Reshaping a nanobody against a PapB/FocB family regulator

The target is a PapB/FocB family protein from Escherichia coli, a transcriptional regulator of fimbrial expression.

Target sequence: MDIQNRNKTYLNLLTSKHSMIYLSRGGVGHDHFWLLTELTSIRSEKMIRALYDYFVSGYLRSEICDMHGVSQSNLSLSIKKIQHTYKIVKALEHLN

Starting nanobody: EVQLVESGGGLVQAGGSLRLSCVASGITISTHGLAWYRQPPGNERDWVATIYKERGSYADSVKGRFTVSRDNAKNTLYLQMNSLEPEDTATYYCWDYKAEIWGQGTLVTVSS

Predicted complex (target, then binder):
Amino acid sequence: MDIQNRNKTYLNLLTSKHSMIYLSRGGVGHDHFWLLTELTSIRSEKMIRALYDYFVSGYLRSEICDMHGVSQSNLSLSIKKIQHTYKIVKALEHLN
Amino acid sequence: EVQLVESGGGLVQAGGSLRLSCVASGITISTHGLAWYRQPPGNERDWVATIYKERGSYADSVKGRFTVSRDNAKNTLYLQMNSLEPEDTATYYCWDYKAEIWGQGTLVTVSS
Repeated sequence: MDIQNRNKTYLNLLTSKHSMIYLSRGGVGHDHFWLLTELTSIRSEKMIRALYDYFVSGYLRSEICDMHGVSQSNLSLSIKKIQHTYKIVKALEHLN
Repeated sequence: EVQLVESGGGLVQAGGSLRLSCVASGITISTHGLAWYRQPPGNERDWVATIYKERGSYADSVKGRFTVSRDNAKNTLYLQMNSLEPEDTATYYCWDYKAEIWGQGTLVTVSS
């Protein structure tokens, strides 16, 4: 087993172990959301406001698409980025 | 011309109340998401409240004290601010998500 395959398998096991760690819609605090967003590459002000309304304010994705004029596919991808970042942060927290 | 104009700001004692208005002209806001933001002196604009359809959402720092509402017949957004604290001192702006425009702002000063 080469090093790259072993590292990918290990990362999959780590993230799988934390798969129950999940940010609920509307369950994220203001400062927590800002820190997570800073760790991502998301920089569109429009998308950041949309993600805020999903994670902090608790609006449904369909409501956010209507309100902010963002596509459902882009919103879903950006939600995934925030969720993935959170899982990595939680995995790192356990290693410290 | 599309404009949002805030009014109702002023000087108020801690514990007092104010109602801010944001009148829209050149657009109809009845189906829009609308928000209040505030900019404390020397700081960036911070989100305060959003209204979409009939649902209001609030920053933690203002929950239970502030109420966002609108009157579609008057094309106006409101912010009722109760139990004001000195930390609420800021210039308050309205924002229309769909039109992507800001108002000019109204200054609220809360003295102890």

The site is largely helical, with target K46, R49, Y52 and D53 on one stretch and E63, D66, M67 and H68 on another, and Y59 in the loop between them. Numbering is sequential along each chain, and all mutations are in the binder. The structures here are computed, so every effect on binding is a prediction and none is a measurement.

The first mutant combines S57→Y in CDR2 with Y97→S in CDR3. Binder S57 hydrogen-bonds to and rests against target Y59, while binder Y97 lies on target M67 and H68. Predicted engagement of the target wanes sharply, and no reliable pose emerges. Crowding at 57 or lost packing at 97 could be responsible.

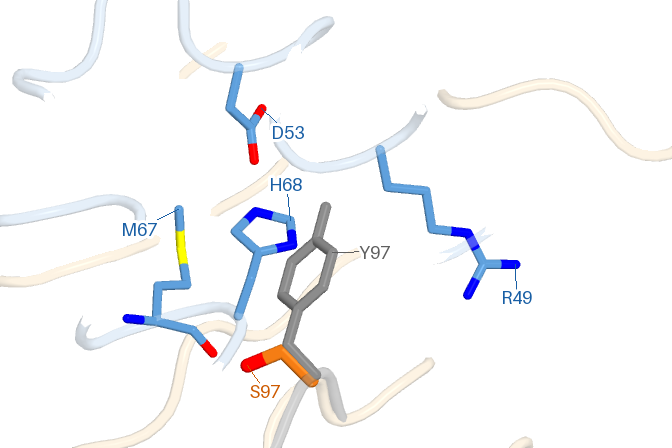
Y97→S, laid onto the earlier pose near target R49, D53, M67 and H68, with the old side chain gray, the new one orange and the target blue. Only one of the repeated predictions is pictured each time, with dashes for its possible hydrogen bonds; the text counts only contacts that most of the models share.

Y52→F alters a CDR2 tyrosine that contacts target Y59, E63, D66 and M67 and hydrogen-bonds to D66. Applied to the starting binder, it is predicted to be detrimental, and the pose becomes uncertain. Phenylalanine lacks only the hydroxyl, so the bond to D66 may matter in this background.

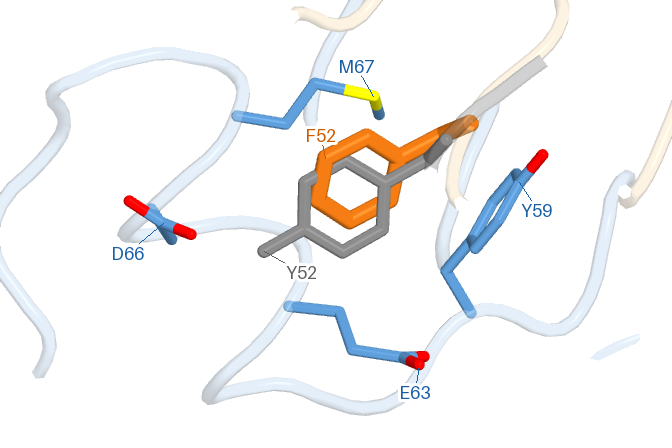
Y52→F beside target Y59, E63, D66 and M67.

R55→Y is paired with Y97→N. In CDR2, R55 forms a salt bridge with target E63, packs against Y59 and makes hydrogen bonds to G58 and Y59, though it also lies near the like charge of target R25. Binder Y97 covers target M67 and H68. The pair seems to leave predicted affinity much lower, with no dependable pose. A positive charge and a packing ring disappear together, so neither can be blamed alone.

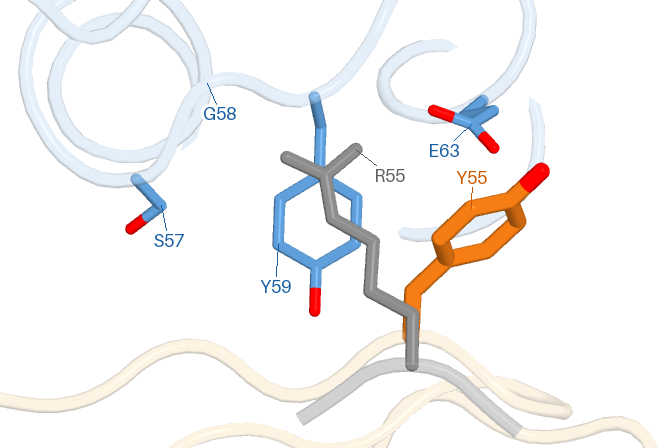
R55→Y, laid onto the earlier pose near target S57, G58, Y59 and E63.

Y52→T puts a short, branched residue in place of the ring that spans target Y59, E63, D66 and M67. Were the binder to take it on, the expected result would be a large loss of binding. The model finds no settled pose. Threonine has a hydroxyl, but is probably too short to cover this surface.

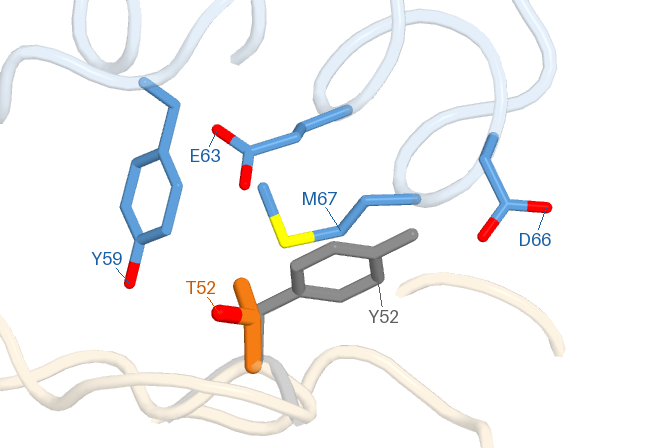
Y52→T, laid onto the earlier pose near target Y59, E63, D66 and M67.

Y97→L replaces the ring on target M67 and H68 with an aliphatic side chain. This mutant brings a predicted gain in affinity and becomes the running best. Leucine keeps both contacts, and neighboring binder K98 gains a salt bridge to target D66 and main-chain hydrogen bonds with D66 and M67. The smaller residue may let CDR3 settle closer.

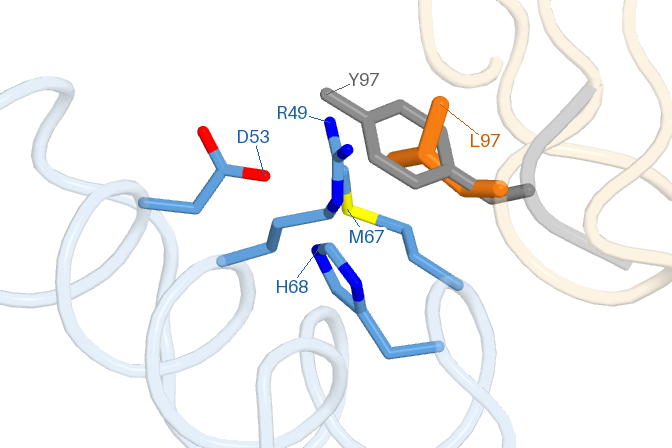
Y97→L beside target R49, D53, M67 and H68.

W95→L changes a CDR3 tryptophan that, in the running best, only grazes target R49. Modelled engagement intensifies greatly, and the mutation is carried forward with L97. Leucine packs against R49, while binder K98 now contacts target H68 and G69 and hydrogen-bonds through its backbone to K46. Binder R55 loses its bond to target G58, and binder S57 its packing on target Y59. The bulky indole may have hindered the seating of CDR3.

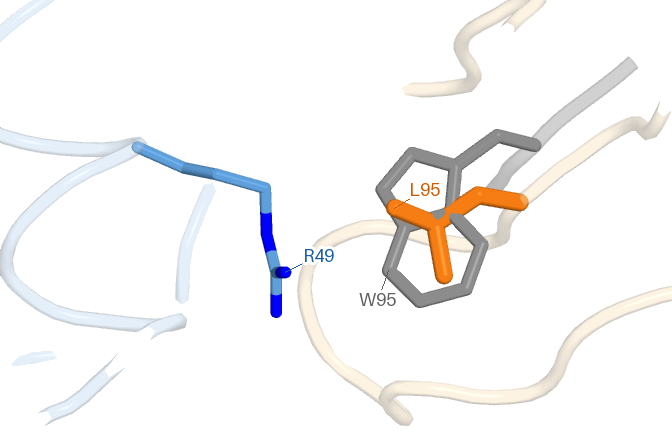
W95→L beside target R49.

Y52→R exchanges the tyrosine on target Y59, E63, D66 and M67 for a positive residue. It is predicted to be strongly detrimental, and no trustworthy pose is found. Although E63 and D66 are acidic, a flexible charged chain is apparently a poor substitute for a flat ring.

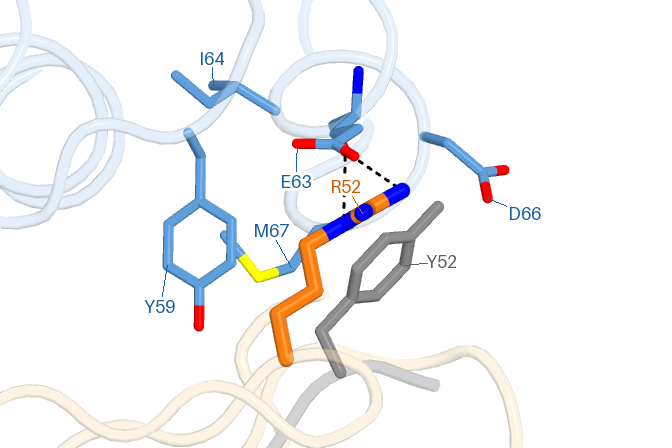
Y52→R beside target Y59, E63, I64, D66 and M67.

G33→L adds a side chain to CDR1, where glycine just brushes target M67. It would seem to leave computed affinity far lower, without a credible pose. There is probably too little room for leucine so near the target.

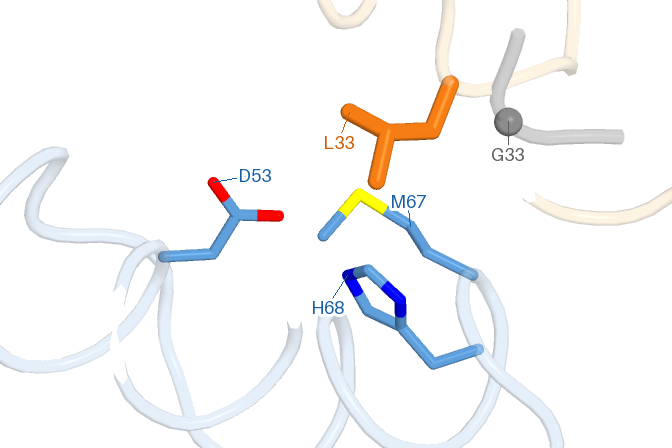
G33→L beside target D53, M67 and H68.

E100→Q neutralizes a CDR3 glutamate that now lies against target K46 and forms a salt bridge with R49. A binder taking this on would be expected to lose some binding. Glutamine keeps the K46 contact but offers R49 only a hydrogen bond. Binder K98 loses its bond to target K46, although binder G33 gains one to target M67. The negative charge likely suits this basic patch.

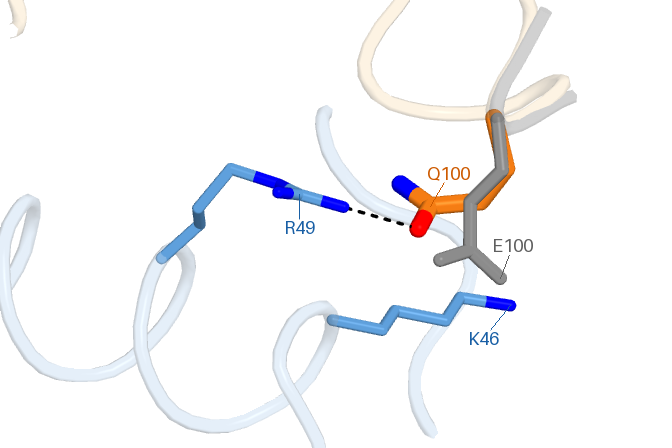
E100→Q beside target K46 and R49.

The next mutant combines T31→N with Y52→F. In CDR1, T31 has no steady contact with the target, while binder Y52 still spans target Y59, E63, D66 and M67 and hydrogen-bonds to D66. The pair yields a predicted affinity gain, and both mutations join the running best. N31 lightly touches target D66, and F52 packs against E63, D66 and M67 without the hydrogen bond. Binder G33 forms a backbone-to-backbone bond with target M67, and the L97 backbone bonds to target K46. Binder L97 leaves M67, and K98 gives up its salt bridge. The new backbone bonds may outweigh these losses, but this mutant alone cannot apportion the credit.

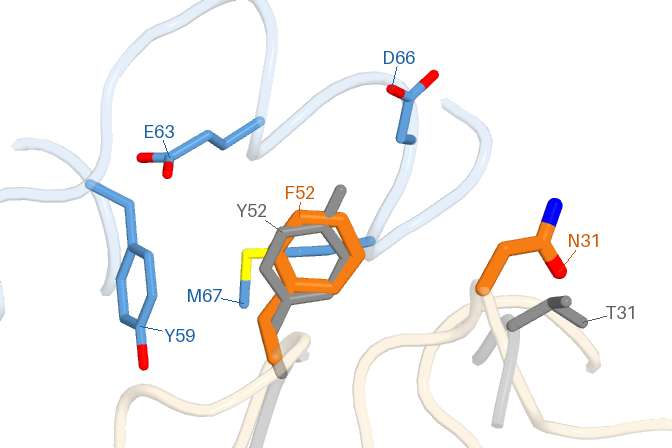
Y52→F and T31→N, shown with target Y59, E63, D66 and M67.

G33→T and R55→K are made together. Binder G33 has its backbone bond to target M67, and R55 rests on target Y59 and hydrogen-bonds to it and to the backbone of target S57. Predicted engagement falls steeply, and the pose cannot be placed with confidence. Threonine may crowd position 33, or lysine may fail to reproduce arginine's bonding despite sharing its charge.

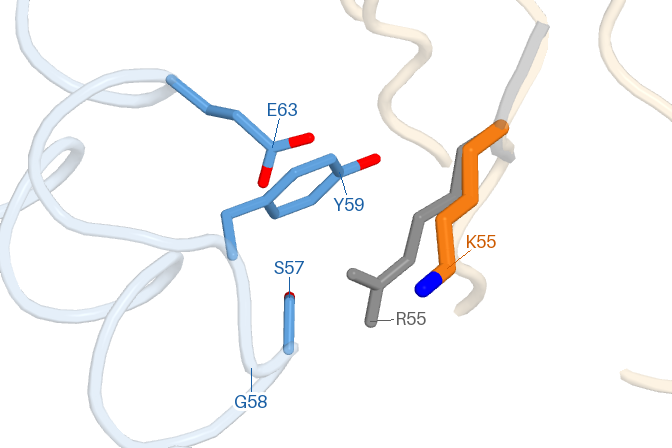
R55→K, laid onto the earlier pose near target S57, G58, Y59 and E63.

G56→M enlarges a CDR2 residue at the edge of target Y59. It is predicted to be detrimental to binding. Methionine still only skims Y59. Binder R55 regains its salt bridge to target E63, and binder S57 and L97 recover some packing, but the backbone bonds from G33, R55 and L97 to the target are lost. The binder seems to shift into a less favorable position.

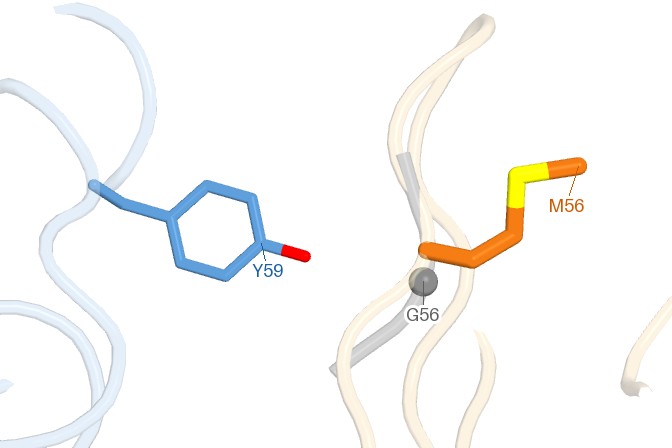
G56→M beside target Y59.

T50→I changes a CDR2 threonine in light contact with target D53, Y59 and M67. It appears to leave modelled affinity much lower. Isoleucine packs against Y59 and M67, while binder L97 loses its bond to target K46. These contacts hardly explain so large a drop, though a bigger nonpolar group near the acidic D53 may contribute.

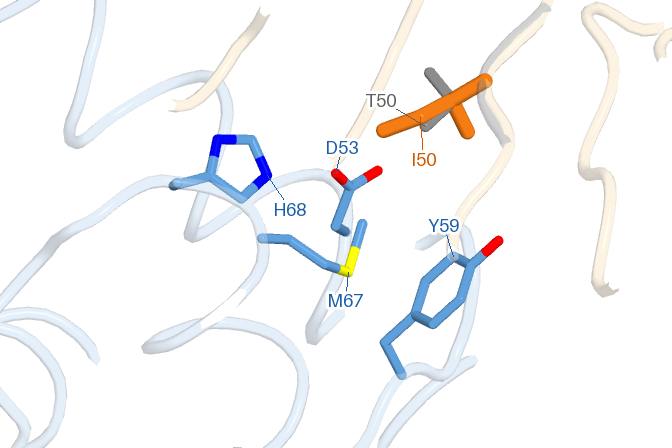
T50→I beside target D53, Y59, M67 and H68.

F52→Y restores the hydroxyl to the ring lying on target E63, D66 and M67. Were the binder to adopt it, the predicted result would be essentially no change, so F52 stays. Tyrosine recovers the Y59 contact and the D66 hydrogen bond, and binder K98 regains its salt bridge to target D66. Since either ring serves in this background, the earlier gain from the pair probably owes more to T31→N.

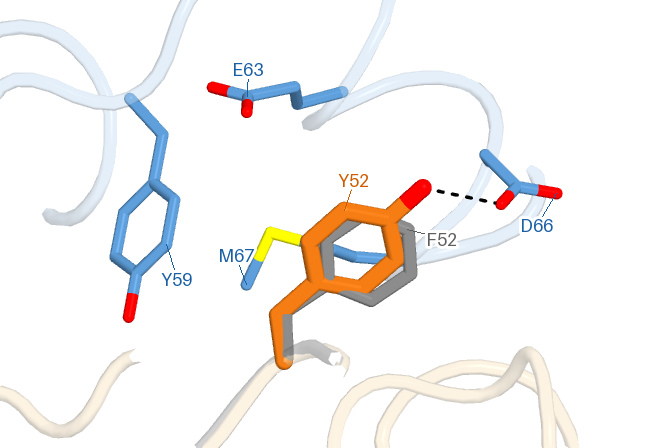
F52→Y beside target Y59, E63, D66 and M67.

I51→P alters a CDR2 residue with only a glancing contact to target Y59. The mutant shows a large predicted loss of affinity and no reliable pose. Proline restricts the backbone and removes its amide hydrogen, which likely distorts the strand that presents binder F52.

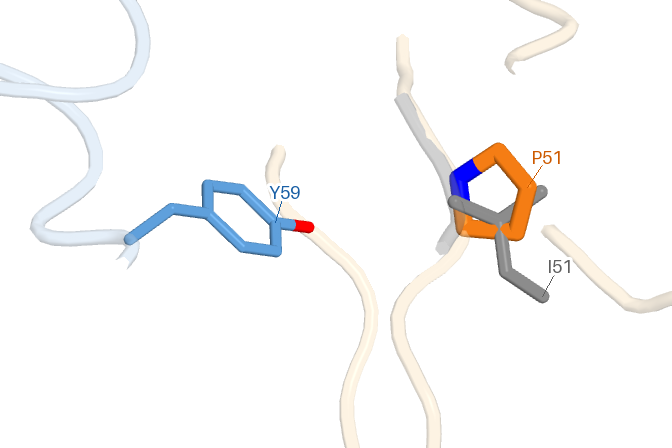
I51→P, laid onto the earlier pose near target Y59.

L95→F puts a ring where leucine packs against target R49. Predicted engagement persists about unchanged, and L95 is retained. Phenylalanine makes the same contact, suggesting that tryptophan's drawback was its size or shape and not aromaticity itself.

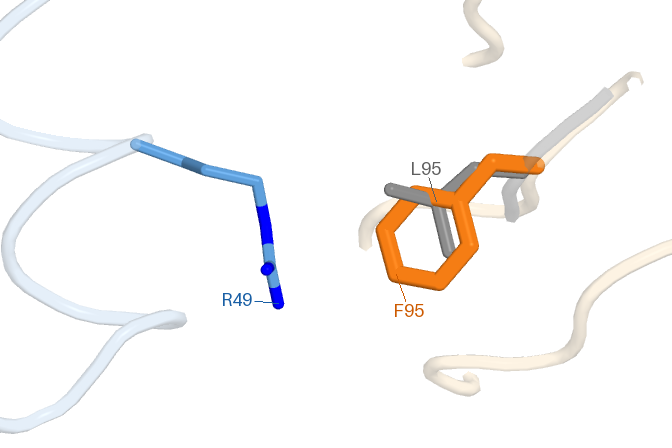
L95→F beside target R49.

The best design overall carries T31→N, Y52→F, W95→L and Y97→L. It is predicted to bind far better than the starting nanobody, and its interface is modelled with confidence.

Final sequence: EVQLVESGGGLVQAGGSLRLSCVASGITISNHGLAWYRQPPGNERDWVATIFKERGSYADSVKGRFTVSRDNAKNTLYLQMNSLEPEDTATYYCLDLKAEIWGQGTLVTVSS

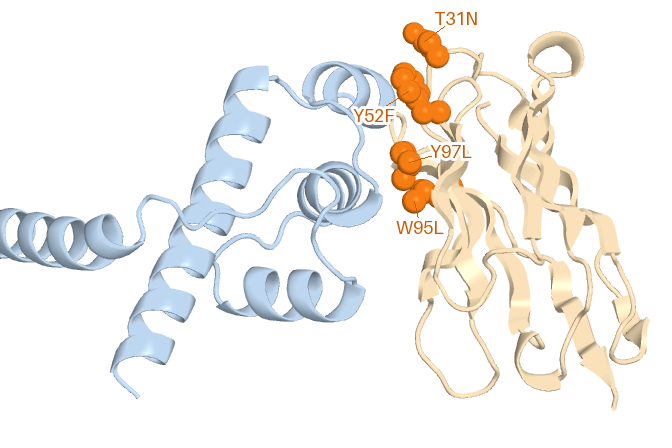
The final complex, with the target pale blue, the binder pale orange and the side chains that differ from the start as orange spheres.

Against this target, the predictions favor an aromatic ring at binder position 52 over target E63, D66 and M67, with phenylalanine and tyrosine comparable in the final background. They favor leucine or phenylalanine at 95 against target R49, leucine at 97 against target H68, an acidic residue at 100 near target K46 and R49, and probably asparagine at 31. Backbone hydrogen bonds from binder G33, R55, L97 and K98 to target M67, Y59 and K46 appear to anchor the pose, and framework W47 rests on target Y52. Arginine is the prudent choice at 55, although it was only ever replaced alongside another mutation.

The predictions disfavor bulk at binder glycines 33 and 56, isoleucine at 50, proline at 51, threonine or arginine at 52, and tryptophan at 95. The site seems to reward side chains that cover its surface while letting the binder's backbone come close.